The starting design is a 122-residue nanobody modelled against a DUF2188 domain-containing protein from Cupriavidus. All structures and binding effects here are computed predictions, not measurements, and may be mistaken.

Target sequence: MIMTSRNIHVMPDHDRGWAVTVEGPNGATVLFPTEAEAIAAGTDAAKQDGVELFIHDRDGWIRERNSFEPVKHCQS

Starting design: QVQLAESGGGLVQAGGSLRLSCAASGRTLGKMEMGWFRQAPGKERDFVAGIAHKNDFPYYADSVKGRFTITRDNYKNTLYLQMDSLKPEDTAVYYCKGTTDWSGKIGDNDVWGQGTLVTVSS

Predicted structure:
């Protein structure tokens, strides 16, 4: 059984700055006043979890994807 | 090469619903980052909704949250936008967008459809 990766998004949050959001029904959202702070926090979380980080532009569209997924080596 | 074709636009009264379709052809069984944009006359093209690669995570512009639903049928390689509770300000040409190149930079393989007109009358 393969578990779905819970990737992380940095996206604009209306009038409250920038949000770091974890995918999924119970995914946490943390708000930051600036994009730079959100990217720093999102990057750290994505590295810790070994998932992908999606960075959205001001319009909301994804402009960048950074993968921190472990490299899978199937055999020796 | 990827080609996108929108359909489903039309004239609808405020409070009504429409479902837009965007058929993708050429390659990839749903590995594209896809989304919907719209452009009202004389305005810039605005983001509406997107669906993130891998887990099909949907995300929306604030103006449409709770009213619009983006989905993707990866078997048919088709993106949908269900638009409910339509308002006159939703009137625009709606465009489908896709991209297949995520080597850390966006835009190398961006593809747009031709657009489908949605008119919401009061």
């Amino acid at each position: 059984m393969i578990m779905t990766s819970r990737n992380i998004h940095v996206m604009p949050d209306h009038d409250r700055g920038w949000a770091v959001t974890v995918e999924g029904p119970n995914g946490a959202t943390v708000l930051f006043p600036t994009e730079a702070e959100a990217i720093a926090a999102g990057t750290d979380a994505a590295k810790q979890d070994g998932v992908e980080l999606f960075i959205h532009d001001r319009d909301g569209w994804i402009r960048e994807r950074n993968s921190f997924e472990p490299v899978k080596h199937c055999q020796s | 090469q990827v080609q996108l074709a929108e359909s489903g636009g039309g004239l609808v009264q405020a409070g009504g619903s429409l479902r837009l379709s965007c058929a993708a052809s050429g390659r990839t069984l749903g590995k594209m980052e896809m989304g919907w944009f719209r452009q009202a006359p004389g305005k810039e093209r605005d983001f509406v909704a997107g669906i993130a690669h891998k887990n099909d995570f949907p995300y929306y512009a604030d103006s449409v949250k709770g009213r619009f639903t983006i989905t993707r049928d990866n078997y048919k390689n088709t993106l949908y936008l269900q638009m409910d509770s339509l308002k006159p300000e939703d009137t625009a040409v709606y465009y489908c967008k896709g991209t297949t190149d995520w080597s850390g930079k966006i835009g190398d393989n961006d593809v747009w459809g031709q657009g489908t007109l949605v008119t919401v009358s009061s």

Numbering runs sequentially along each chain, without an antibody scheme. The binder's framework residues Phe37 and Phe47, with Tyr59 of CDR2 and Lys97 of CDR3, gather around target Trp61. CDR3 lies along target Ile62 through Arg65, and Glu33 of CDR1 forms a salt bridge with that arginine. CDR2 also reaches target His9, Glu23 and Glu69. All edits are in the binder, each variant being built on and compared with the best design so far.

Q: Could Phe57→Pro/Tyr59→Phe/Trp102→Gln/Gly104→His weaken the interaction with the target?

A: Yes, it likely weakens it greatly, and no reliable binding arrangement emerges. Phe57 had rested on target His9 and Glu23, Tyr59 on the target's Trp61 loop, and Trp102 on target Ile62 and Arg65. Losing two aromatic side chains and a hydroxyl may undermine these patches, while histidine adds bulk near target Arg65.

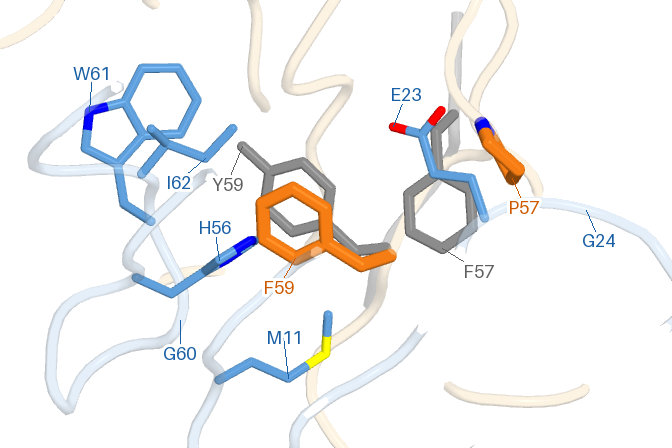
Tyr59→Phe/Phe57→Pro overlaid on the earlier pose near target Glu23 and Trp61, with old side chains gray, new ones orange and target residues blue. Throughout, dashed lines are the polar contacts of just the one model drawn; only those that persist from model to model count as bonds in the text.

Q: Does the Gly35→Asn/Phe57→Ile/Trp102→Arg/Lys105→Gly variant still hold onto the target as well as before?

A: No, its predicted hold is far weaker, with no dependable pose. Isoleucine lacks the flat face Phe57 offered target His9, and arginine at 102 could repel target Arg65. Gly35 and Lys105 had only grazed the target.

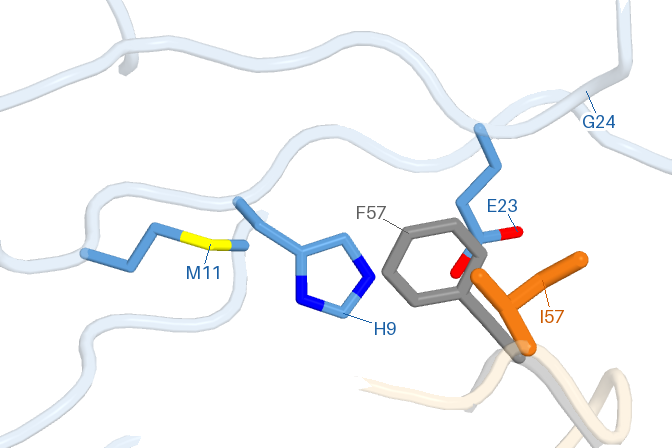
Phe57→Ile overlaid on the earlier pose near target His9 and Glu23.

Q: If we introduced Met34→Trp/Ala52→Tyr/Asn55→Gln/Lys97→Asn, should we expect the binder to improve?

A: No, expect a steep decline and an uncertain pose. Asn55 had hydrogen-bonded to target Glu23 and the backbone of target Ser5, and the longer glutamine may overshoot. Large rings at 34 and 52, where contact was marginal, could crowd the fold or interface.

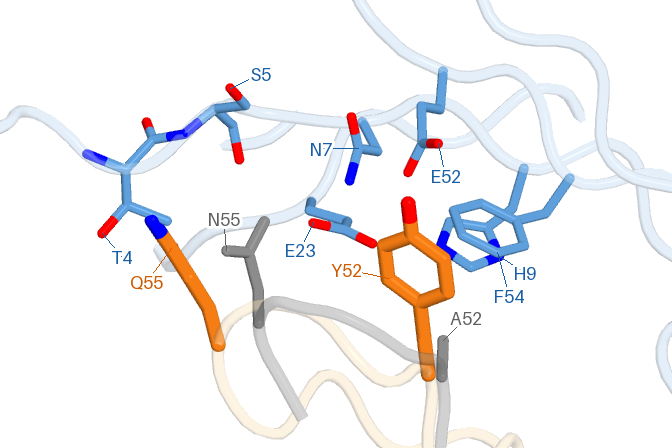
Ala52→Tyr/Asn55→Gln overlaid on the earlier pose near target Ser5, His9 and Glu23.

Q: Is the Phe57→Trp/Asp101→Ala variant a stronger binder?

A: Yes, it is predicted to be stronger, and becomes the best design so far. Trp57 keeps phenylalanine's contacts with target His9 and Glu23 and extends to Met11 and Thr21, as suits a broad ring lying across strands. Position 101 makes no lasting contact before or after, so tryptophan is the likelier cause, though it is not tested alone.

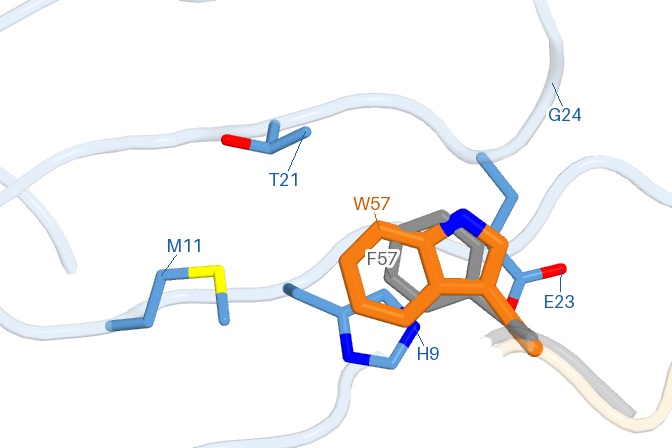
Phe57→Trp beside target His9, Met11, Thr21 and Glu23.

Q: Could Lys97→Ser/Lys105→Arg weaken the interaction with the target?

A: Unlikely; binding should stay similar, and the edits are not kept. Ser97 gives up lysine's contact with target Trp61, but binder Asn109 now packs against that ring and hydrogen-bonds to it, perhaps compensating. Target Ile62 trades binder Tyr59 for Glu33. Arg105, like the lysine, only brushes target Arg63 and Glu64.

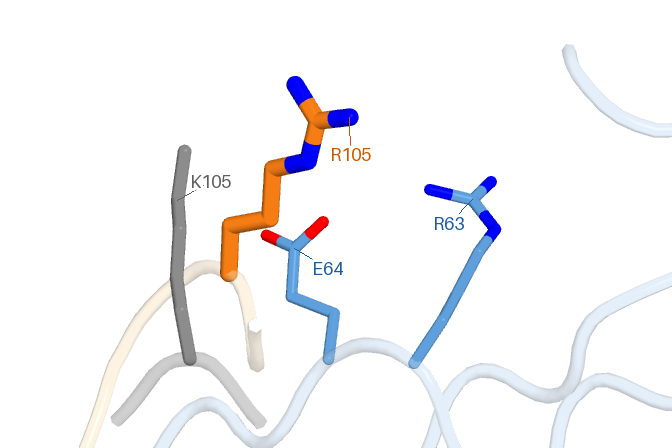
Lys105→Arg beside target Arg63 and Glu64.

Q: Does the Ala52→Arg/Tyr59→Leu variant hold onto the target as well as before?

A: No, it is modelled to hold on far less well, without a trustworthy pose. Leucine probably cannot replace the ring Tyr59 laid against target His56, Gly60, Trp61 and Ile62. Arginine also puts a long, charged chain where alanine sat near target His9 and Ile62.

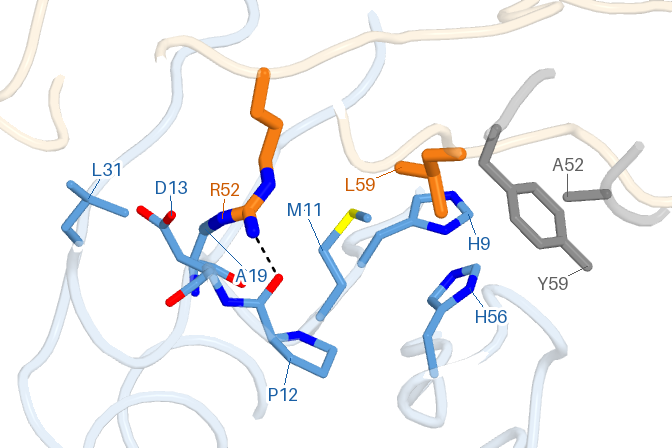
Tyr59→Leu/Ala52→Arg with target His9, Met11 and His56.

Q: If we introduced Gly50→Asp/Ile106→Leu, should we expect an improvement?

A: No, expect a large decline and no settled placement. Gly50 lies at the edge of target Trp61, where aspartate might bury a charge. Ile106 had packed against target Ile62 and Arg63 and formed a backbone hydrogen bond with the latter, a strand-like pairing that β-branched isoleucine may support better than leucine.

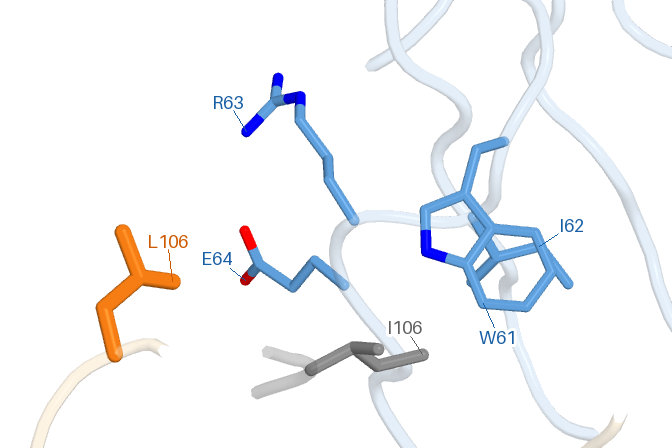
Ile106→Leu overlaid on the earlier pose near target Ile62 and Arg63.

Q: Is the Lys54→Arg/Tyr59→Pro variant a stronger binder?

A: No, it is predicted to be much weaker, and its pose is unresolved. Arginine retains the charge with which Lys54 paired with target Glu52 and Glu69. Proline is the more plausible culprit, since it removes the ring against the target's Trp61 loop and can distort the binder's strand.

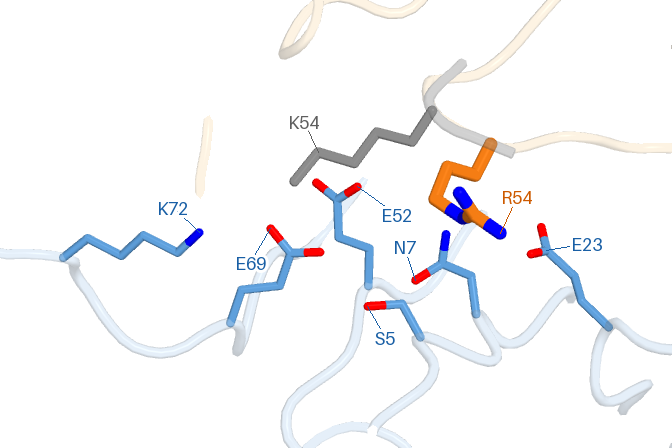
Lys54→Arg with target Glu52 and Glu69.

Q: Could Gly35→Phe/Ala52→Gly weaken the interaction?

A: Yes, it likely weakens it sharply, leaving no convincing pose. Gly35 only skims target Trp61, but the absence of a side chain may be what leaves room for that ring. Glycine at 52 removes a methyl group near target His9 and Ile62 and could loosen CDR2.

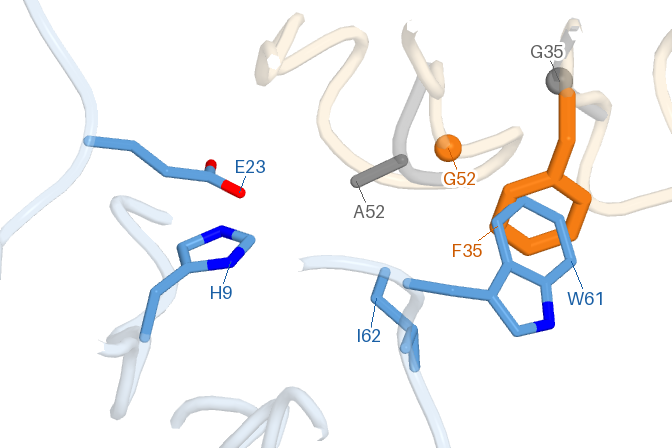
Gly35→Phe/Ala52→Gly overlaid on the earlier pose near target His9, Trp61 and Ile62.

Q: Does the His53→Met/Gly104→Trp variant still hold onto the target as well?

A: No, the computed hold is far poorer and the placement unreliable. In the best design so far, Gly104 makes a backbone hydrogen bond with target Arg65, a close approach that tryptophan could obstruct. His53 has only glancing contact with target Phe54 and Arg65.

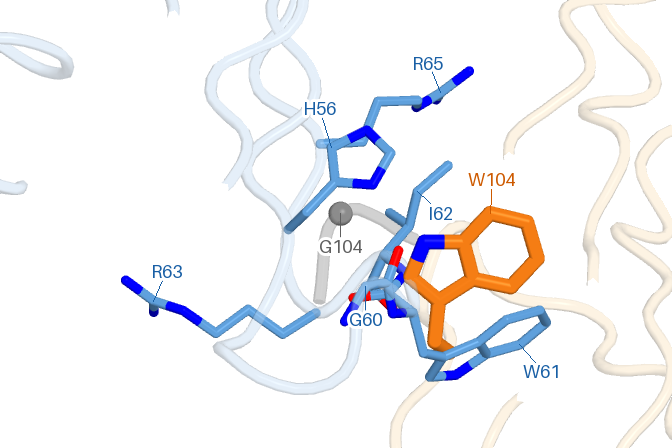
Gly104→Trp overlaid on the earlier pose near target Ile62, Arg63 and Arg65.

Q: If we introduced Tyr59→Trp/Lys105→Met, should we expect the binder to improve?

A: Yes, improvement is expected, and both edits are carried forward. Trp59 still packs against target His56, Trp61 and Ile62, now reaches Met11, and hydrogen-bonds to the backbone of Gly60. A large ring with a hydrogen-bond donor may be what suits this site, a combination that phenylalanine, leucine and proline lack.

Met105 settles against target Glu64, which lysine only brushed. Elsewhere, binder Glu33 gains contact with target Phe54 and Ile62, and binder Lys54 hydrogen-bonds to target Ser5. Either edit could contribute.

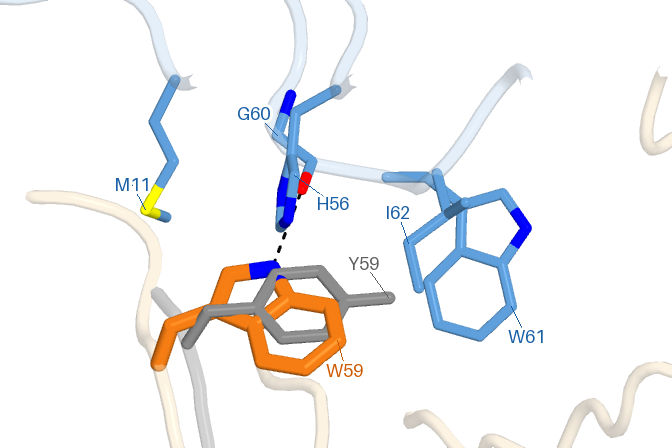
Tyr59→Trp beside target Met11, His56, Gly60, Trp61 and Ile62.

Q: Is the Gly35→Leu/Lys97→Tyr/Met105→Trp/Asp110→Asn variant a stronger binder?

A: No, it is modelled as far weaker, with no credible pose. Positions 35, 97 and 110 all border target Trp61, and enlarging the first two may crowd it. Tryptophan also replaces the flexible methionine that fitted against target Glu64.

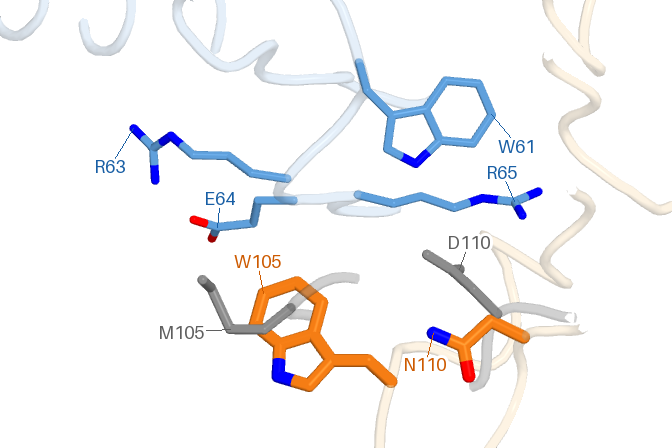
Met105→Trp/Asp110→Asn overlaid on the earlier pose near target Trp61 and Glu64.

Q: Could Gly35→Ile/His53→Gln weaken the interaction with the target?

A: Yes, a severe weakening is likely, and the pose becomes doubtful. Isoleucine, like the earlier replacements at 35, may take space that target Trp61 needs. His53's faint contacts with target Asn7, Glu52 and Arg65 say little about glutamine's part.

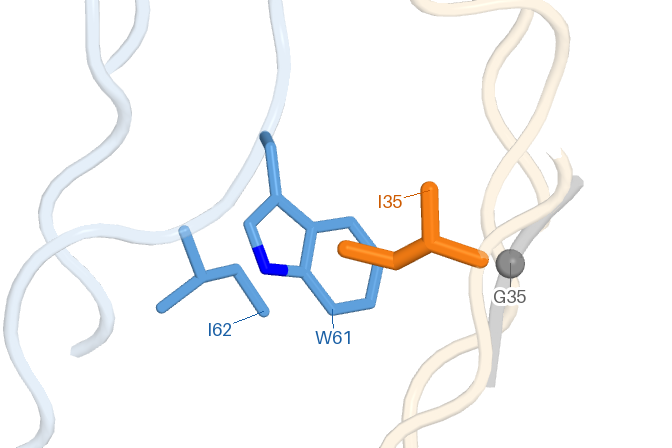
Gly35→Ile overlaid on the earlier pose near target Trp61 and Ile62.

Q: Does the Glu33→Asp/His53→Ala/Asn55→Ser/Asp56→Gly variant still hold onto the target as well as before?

A: Yes, and it is predicted to hold even better, becoming the best design so far. Asp33 preserves the salt bridge with target Arg65 and the contact with Ile62, while shifting from target Phe54 to Trp61. Ser55 keeps the hydrogen bond to target Glu23, Ala53 only grazes target Arg65, and position 56 remains without steady contact.

Binder Ala52 now packs against target Phe54. Binder Lys54 leaves target Ser5 and regains a salt bridge with Glu52, though it comes near the like charge of Arg65, and binder Trp57 loses touch with target Gly24. All the new side chains are smaller, which may let the loops seat better, but no single edit can be credited.

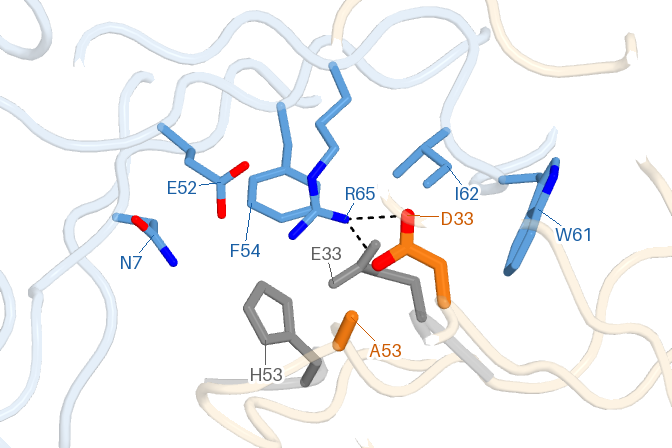
Glu33→Asp/His53→Ala beside target Phe54, Trp61, Ile62 and Arg65.

Q: If we introduced Asp33→Trp/Gly35→Thr/Ala52→Pro/Ser55→Pro, should we expect an improvement?

A: No, expect a major decline, with no well-defined pose. Tryptophan cannot form Asp33's salt bridge with target Arg65, nor proline Ser55's hydrogen bond to target Glu23. The prolines may also reshape CDR2 where Ala52 meets target Phe54, and threonine adds bulk beside target Trp61.

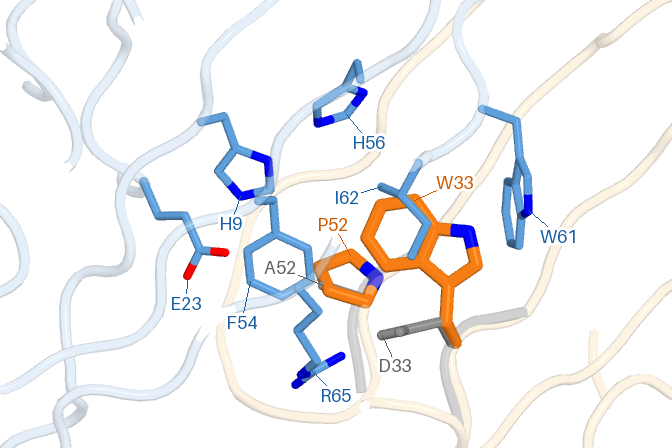
Asp33→Trp/Ala52→Pro overlaid on the earlier pose near target Phe54, Trp61 and Arg65.

Q: Is the Asp33→Ser/Ser55→Tyr/Ala101→Leu/Gly104→Ser variant a stronger binder?

A: No, it is expected to be much weaker, and its placement is unclear. Three edits surround target Arg65, which had a salt bridge with Asp33, packing from Ala101 and a backbone hydrogen bond with Gly104. Losing the charge while adding bulk may unsettle it, and tyrosine may be too long to copy serine's bond to target Glu23.

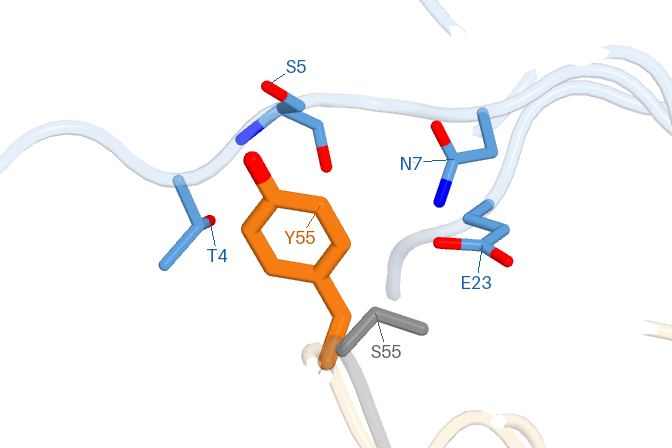
Ser55→Tyr overlaid on the earlier pose near target Ser5 and Glu23.

The best design overall carries Glu33→Asp/His53→Ala/Asn55→Ser/Asp56→Gly/Phe57→Trp/Tyr59→Trp/Asp101→Ala/Lys105→Met. It is predicted to bind far better than the start, with a confidently modelled interface.

Final design: QVQLAESGGGLVQAGGSLRLSCAASGRTLGKMDMGWFRQAPGKERDFVAGIAAKSGWPWYADSVKGRFTITRDNYKNTLYLQMDSLKPEDTAVYYCKGTTAWSGMIGDNDVWGQGTLVTVSS

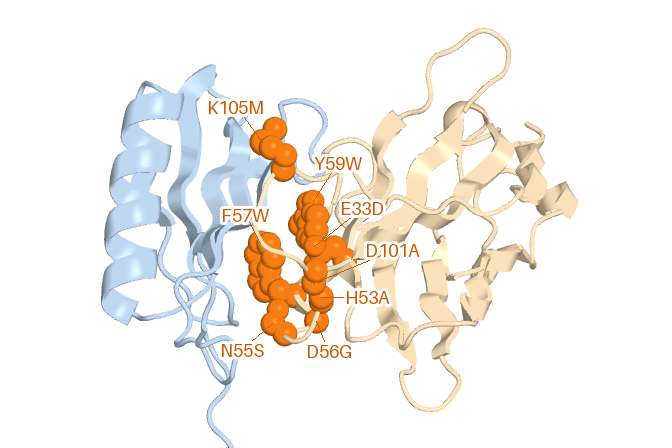
The final complex, target pale blue and binder pale orange, with side chains that differ from the start as orange spheres.

The predictions favor a binder that encloses target Trp61 with Phe37, Phe47, Trp59 and Lys97, leaving room at Gly35 and Gly50. They favor broad aromatic rings at binder positions 57 and 59, covering the target's strands around His9, Met11 and His56. Target Arg65 is best met by an acidic residue at binder position 33, the target's Glu52 and Glu69 by lysine at 54, and its Glu23 by a short polar side chain at 55. In CDR3, Gly104 and Ile106 pair with the backbone of target Arg65 and Arg63, while Met105 rests on target Glu64.

The predictions disfavor any side chain tried at binder positions 35 and 104, replacement of Ala52, loss of the rings at 57 and 59 or the charge at 33, and proline in CDR2. Because every variant combines edits, these preferences are inferred from recurring patterns rather than isolated tests.